# Replacements in a nanobody against a Victivallis tail assembly chaperone

The target is a tail assembly chaperone from Victivallis, possibly a single domain of it.

Target sequence: MAEKNIILSIGGTDFNFAVDTASYNKYVNEIKPDDKVSPSIRFARRSLTDEKQRAALDDLCDQGLAVDVAGALVEAFRPAVEIEVKNLPSGSKH

Starting nanobody, numbered sequentially along the chain: QVQLQESGGGLVQPGGSLRLSCAASGRISSRNPRSWFRQAPGKEREFVAVAYWSGIPNFYADSVQGRFTVSRDDAKNTVYLQMNSLKPEDTAVYYCAILARESSTRYKLYWGQGTQVTVSA

This is the structural model for those sequences.
């Protein structure tokens, strides 16, 4: 399983995360136009690798940073495996 | 290295409007959310709004919903906060925040220096 270790430096603290394809896919499948905060919190919490940091992470989420944290994890993680993807090019009518 | 600079704050009467800007220097991914926070004297910093990338609606704190609008101009590397129907309780220093890439495995939360908004008669 491809796994990526990511460090988020927030307020002088280095938070340690690990994201794999399954966890990333779960987040992408859960996020919706009207449900973004809860999936972001769940993604951040399951990705945290240092249990001692859980209370501090929960505090960041309570401050309103859950989406920012999840967004950074998404941006840092990219599919490491070649995946067949349906290609819908702009203006596809041919 | 990312630097963020807010501008557009000032003194305004209740019911007035202001538009805040946050200009970023450095390269910031279009997929990074851009956030606004505020801190009133003697209070903890609180979330105001976040601008997502394309196709996802922005999100607002309940206290500002319907009055504030966040937007972004990726070509100018700038995020905006349009504040309408301002109330005395909106008085605070407003900060923008972005969790941006430093290296392949490290991201850092950057804050602007803040811009003061004062709503009083």
């Amino acid at each position: 399983m491809a796994e990526k270790n990511i460090i988020l430096s927030i307020g002088g603290t280095d938070f340690n995360f690990a994201v794999d394809t399954a966890s990333y896919n779960k987040y992408v499948n859960e996020i919706k136009p009207d449900d973004k905060v809860s999936p972001s919190i769940r993604f951040a919490r399951r990705s945290l690798t240092d249990e001692k940091q859980r209370a501090a992470l929960d505090d960041l989420c309570d401050q309103g940073l859950a989406v920012d944290v999840a967004g950074a994890l998404v941006e840092a993680f990219r599919p490491a495996v070649e995946i067949e993807v349906k290609n819908l090019p702009s203006g596809s009518k041919h | 290295q990312v630097q963020l600079q807010e501008s557009g704050g000032g003194l305004v009467q209740p019911g007035g409007s202001l538009r805040l800007s946050c200009a970023a220097s450095g390269r910031i991914s279009s997929r990074n959310p851009r956030s606004w926070f505020r801190q009133a004297p003697g209070k903890e910093r609180e979330f105001v709004a976040v601008a997502y990338w394309s196709g996802i609606p922005n999100f607002y704190a309940d206290s500002v919903q319907g009055r504030f609008t966040v937007s972004r101009d990726d070509a100018k590397n700038t995020v905006y906060l349009q504040m309408n129907s301002l109330k005395p309780e909106d008085t605070a220093v407003y900060y923008c925040a972005i969790l941006a890439r430093e290296s392949s495995t490290r991201y850092k939360l950057y804050w602007g220096q803040g811009t003061q908004v004062t709503v009083s008669a």

All structures and binding effects described here are computer predictions, not laboratory measurements.

## Step 1

With Pro57Thr, Thr105Ala and Leu109Phe, the modelled interface deteriorates sharply. In CDR3, Phe109 still packs against target Ile10 and Leu65 and reaches Asp68, but loses leucine's backbone hydrogen bond to Ser9. The ring may disturb the pairing with this target strand, though the three effects cannot be separated. The starting design remains the template, the best design so far.

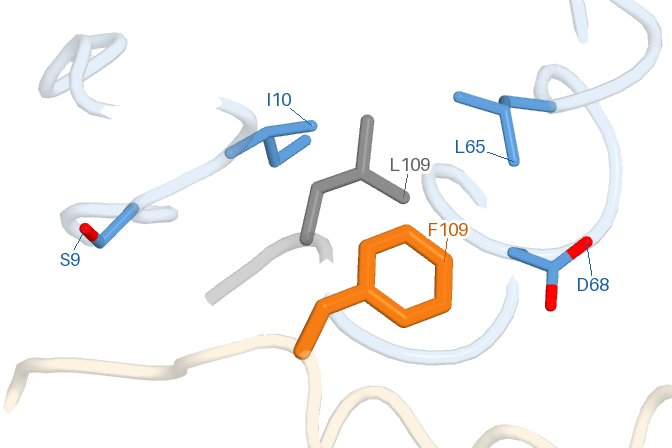
Leu109Phe, with the old side chain gray, the new one orange, and target Ser9, Ile10, Leu65 and Asp68 blue. These views use one predicted model apiece and draw its polar contacts as dashes; the text goes by what most predictions agree on, which may be fewer bonds.

## Step 2

Tyr52Leu, Ala97Thr and Arg106Asp make the modelled interface deteriorate severely, leaving no reliable pose. Tyr52 in CDR2 had rested against target Lys36 and Val67, and Arg106 had formed a salt bridge with target Asp14. An aspartate at 106 would face a like charge, one plausible cause.

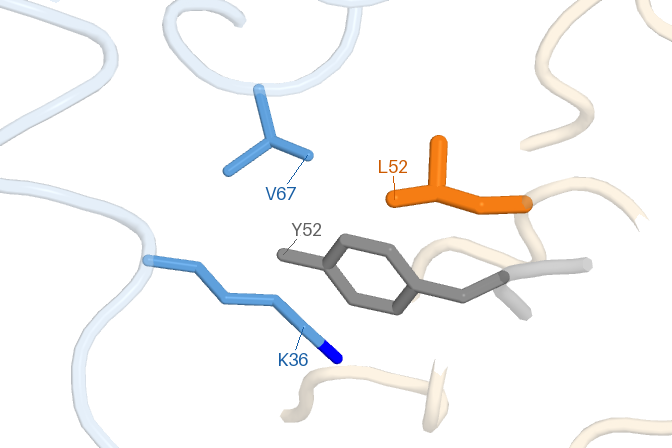
Tyr52Leu with target Lys36 and Val67.

## Step 3

Ile56Phe improves the modelled interface. This CDR2 side chain exchanges contact with target Lys36 for packing against Ile31, probably a better nonpolar partner. Binder Arg31 also comes to lie against target Glu75. This design becomes the template.

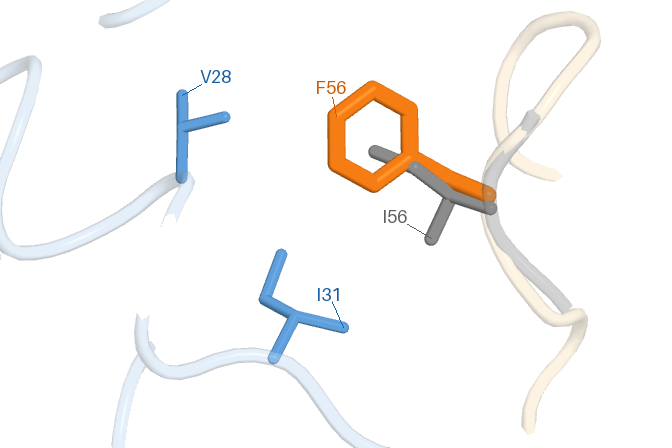
Ile56Phe with target Val28 and Ile31, the old binder superimposed on the new pose.

## Step 4

After Arg101Leu in CDR3, the modelled interface deteriorates greatly. The arginine only grazes target Glu75, while leucine makes no lasting contact, and binder Tyr107 loses its packing on target Ala72. A positive charge near the glutamate may matter more than so light a contact suggests.

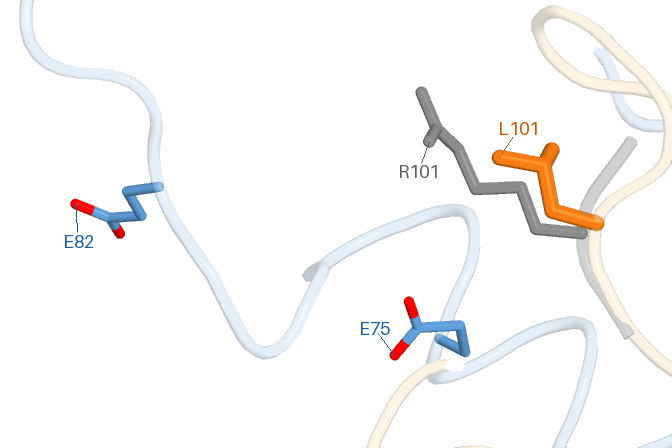
Arg101Leu with target Glu75 and Glu82.

## Step 5

Ser35Asn, Tyr107Phe and Lys108Met together cause the modelled interface to deteriorate markedly. Asn35 retains the hydrogen bond to target Asp68 and Met108 the packing on Ser9, but Phe107 lacks the hydroxyl that bonded to Glu75. The pose shifts, and in CDR1, Ser29 and Arg31 lose contact with that glutamate as Asn32 gains a hydrogen bond to it. No one replacement can be blamed.

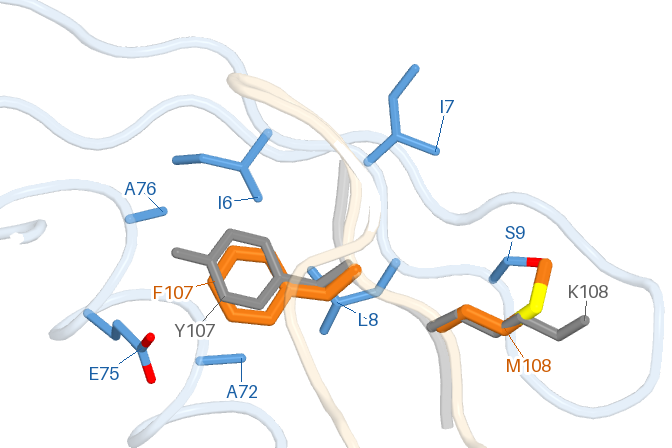
Tyr107Phe and Lys108Met with target Ile7, Leu8, Ser9, Ala72, Glu75 and Ala76.

## Step 6

The modelled interface deteriorates steeply with Gly26Val, Ser35Ala and Arg106Lys. Position 26 makes no steady contact, and Lys106 preserves the salt bridge to target Asp14. Ala35, however, cannot replace serine's hydrogen bond to target Asp68, which may leave that carboxylate short of a partner. Binder Tyr107 also loses its bond to target Glu75.

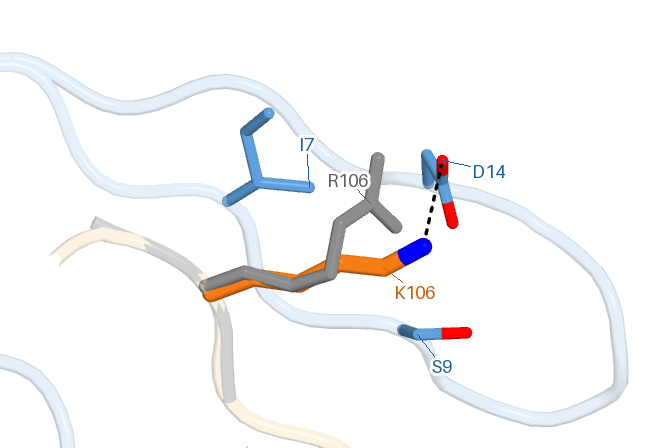
Arg106Lys with target Ile7, Ser9 and Asp14.

## Step 7

Asn32His, Ser35Arg and Phe56Gln are introduced, and the modelled interface deteriorates strongly. His32 bonds to target Glu75, and Arg35 to Asp68 and the Gly64 backbone, but Gln56 gives up the packing on Ile31. The pose moves and several CDR1 contacts vanish, suggesting that arginine is too long for serine's place despite its complementary charge.

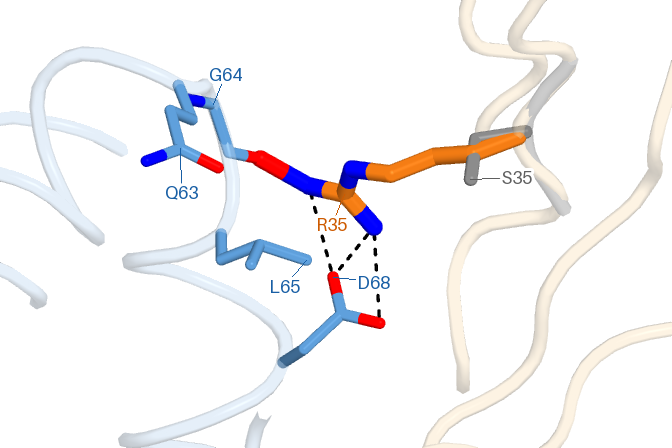
Ser35Arg with target Gln63, Gly64, Leu65 and Asp68, the old binder superimposed on the new pose.

## Step 8

Pairing Tyr107Leu with Leu109Gln makes the modelled interface deteriorate substantially. Both positions keep their backbone bonds to the target strand, but Leu107 loses the hydrogen bond to target Glu75 and Gln109 the packing on Leu65. A polar amide probably suits this hydrophobic patch poorly.

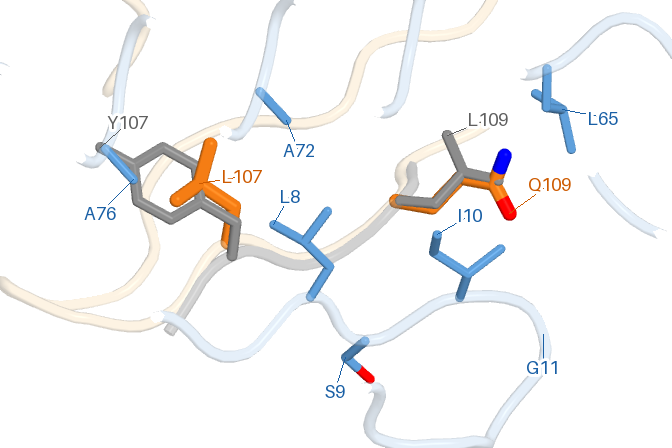
Tyr107Leu and Leu109Gln with target Leu8, Ser9, Ile10, Leu65, Ala72 and Ala76.

## Step 9

With Thr105Leu and Lys108Ser in CDR3, the modelled interface deteriorates. Position 105 keeps its backbone pairing with target Ile7, while the short Ser108 scarcely reaches target Ser9, against which lysine had packed. Both replacements also remove side chains that may help support the strand.

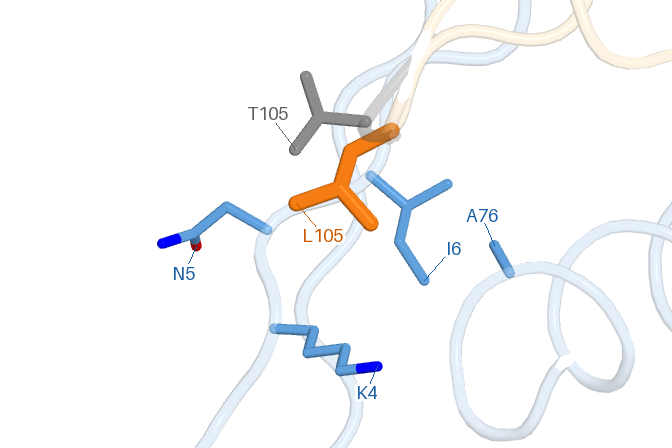
Thr105Leu with target Lys4, Asn5, Ile6 and Ala76.

## Step 10

Pro33Ile and Arg34Met in CDR1 improve the modelled interface. Ile33 lies against target Gly71, where proline had touched both Gly71 and Asp68; position 34 has no steady contact before or after. The gain may come from the shifted pose: binder Ser29 leaves target Glu75, Arg31 forms a salt bridge with it, and framework Phe47 packs on target Val67. Both replacements enter the template.

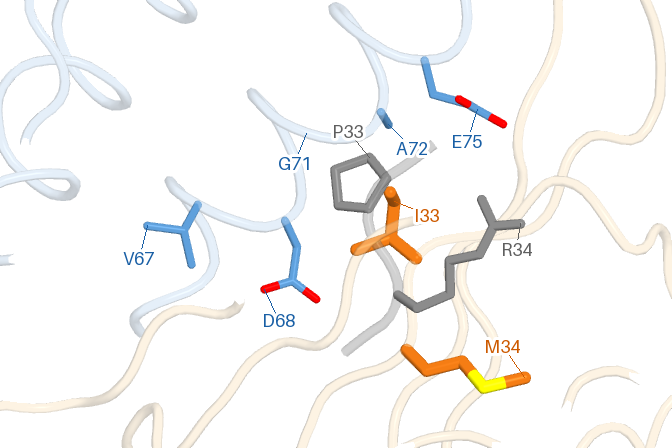
Pro33Ile and Arg34Met with target Val67, Asp68, Gly71, Ala72 and Glu75.

## Step 11

The modelled interface improves with Asn32Asp, Ser104Gly and Tyr107Phe. Asp32 makes no lasting contact, and Gly104 loses a backbone bond to target Lys4, but Phe107 adds packing on Ala72. Binder Arg101 gains a salt bridge to target Glu75, Trp53 packs on Gly71, and Thr105 bonds to the Asn5 backbone.

Unlike in step 5, the template's Tyr107 has no hydrogen bond to lose, so its hydroxyl may be expendable. All three replacements join the template, their individual contributions unresolved.

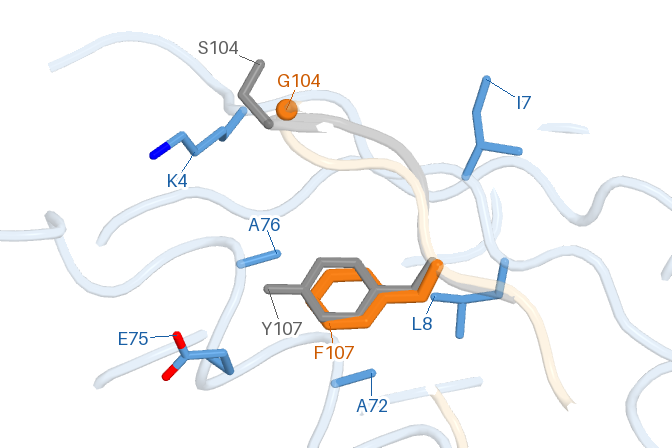
Tyr107Phe and Ser104Gly with target Lys4, Ile7, Leu8, Ala72, Glu75 and Ala76.

## Step 12

Under Arg101His, Arg106Lys and Leu109Val, the modelled interface deteriorates drastically, and no dependable pose emerges. Histidine, mostly neutral, is a poor substitute in the salt bridge to target Glu75, and valine may be too short to span target Ile10 and Leu65. Without a pose, these explanations remain tentative.

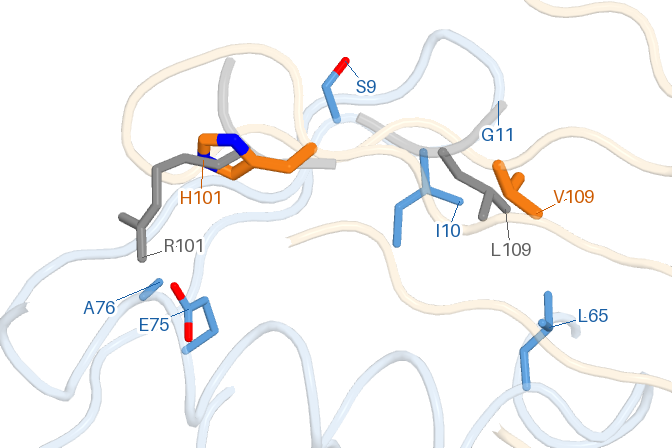
Leu109Val and Arg101His with target Ser9, Ile10, Leu65 and Glu75.

## Step 13

Leu109Tyr alone makes the modelled interface deteriorate sharply. Tyrosine retains leucine's contacts and adds a hydrogen bond to target Asp68, yet binder Trp53 and Phe56 lose their packing on target Gly71 and Ile31. The larger ring may pry CDR2 loose from a distance.

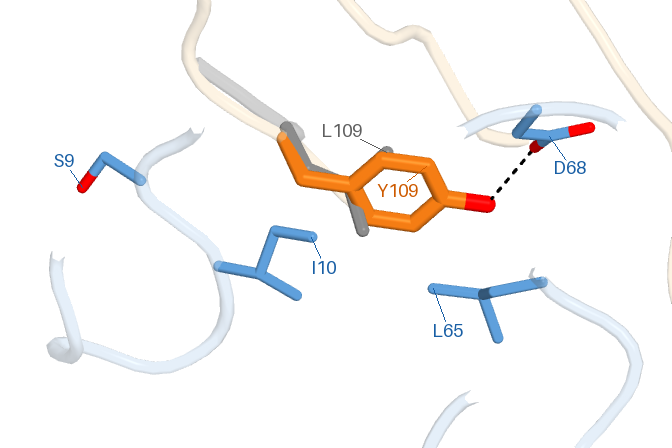
Leu109Tyr with target Ser9, Ile10, Leu65 and Asp68.

## Step 14

On making Leu99Ile in CDR3, the modelled interface deteriorates. Isoleucine keeps contact with target Asp68 and Ala72 and adds Leu8, but binder Phe107 trades Leu8 for Ile6, and Tyr52 leaves target Gly71. Branching nearer the backbone seems to unsettle the surrounding packing.

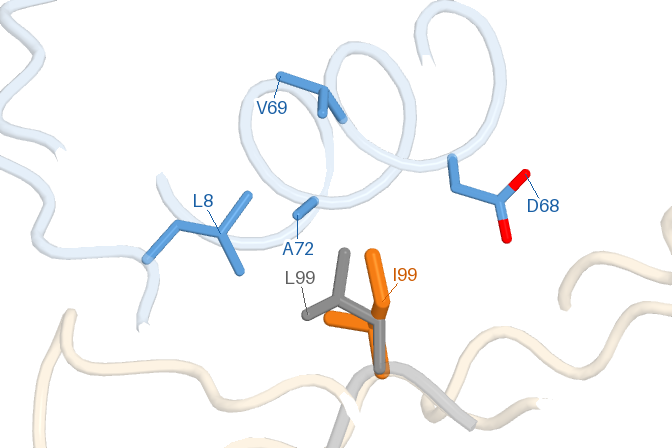
Leu99Ile with target Leu8, Asp68, Val69 and Ala72.

## Step 15

With Phe107Leu, the modelled interface deteriorates. Leucine maintains the strand pairing and touches target Leu8 and Ala72, but no longer reaches Glu75 or Ala76. A broad ring appears necessary to fill this space between strand and helix.

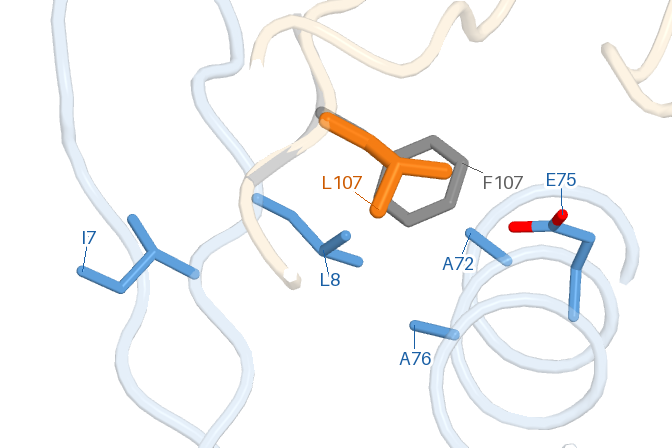
Phe107Leu with target Ile7, Leu8, Ala72, Glu75 and Ala76.

## Step 16

Phe56Met, Pro57Arg and Arg106Leu lead the modelled interface to deteriorate. Met56 loses the packing on target Ile31, Arg57 the backbone bond to Lys36, and Leu106 the salt bridge to Asp14, although it still covers Ile7. Any of these losses could contribute.

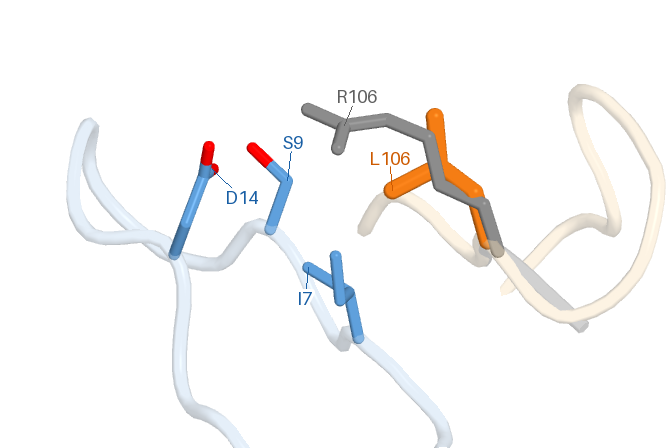
Arg106Leu with target Ile7, Ser9 and Asp14.

## The resulting design

The best design is the template from step 11, carrying Asn32Asp, Pro33Ile, Arg34Met, Ile56Phe, Ser104Gly and Tyr107Phe. Its modelled interface is confidently predicted and greatly improved over the start.

Final sequence: QVQLQESGGGLVQPGGSLRLSCAASGRISSRDIMSWFRQAPGKEREFVAVAYWSGFPNFYADSVQGRFTVSRDDAKNTVYLQMNSLKPEDTAVYYCAILARESGTRFKLYWGQGTQVTVSA

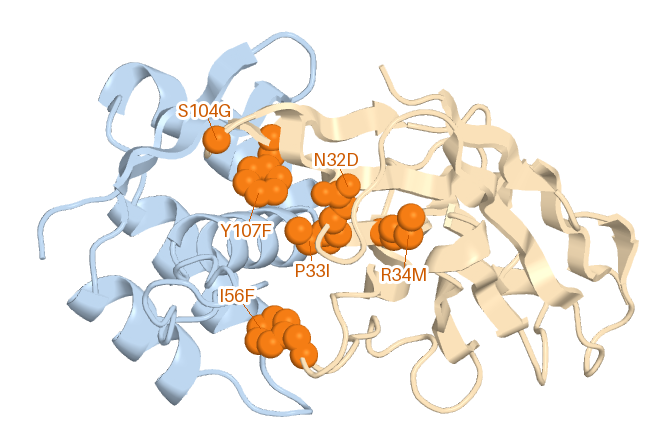
The final complex, target pale blue and binder pale orange, with side chains that differ from the start as orange spheres.

## What the target asks of a binder

The predictions favor a CDR3 that pairs, through the backbone of positions 105, 107 and 109, with the target strand at Ile7 and Ser9. Shape matters in the side chains packed between that strand and the target helix: an aromatic ring at 107, and leucine at 99 and 109.

Along the helix, the favored design places a small hydrogen-bond donor, Ser35, against target Asp68, and nonpolar bulk, Ile33 and Trp53, over Gly71. Framework Phe37 and Phe47 cover target Gly64, while Phe56 in CDR2 reaches target Ile31. Positive charges meet the target's acids: Arg31 and Arg101 at Glu75, and Arg106 at Asp14. Support is firmest for positions 56, 99, 101, 107 and 109, each changed in isolation.

The predictions argue against enlarging 109, shrinking 107 or removing the charge at 101 and, less directly, against replacing Ser35 or Arg106. They also discourage adding a polar bond at the expense of neighboring packing.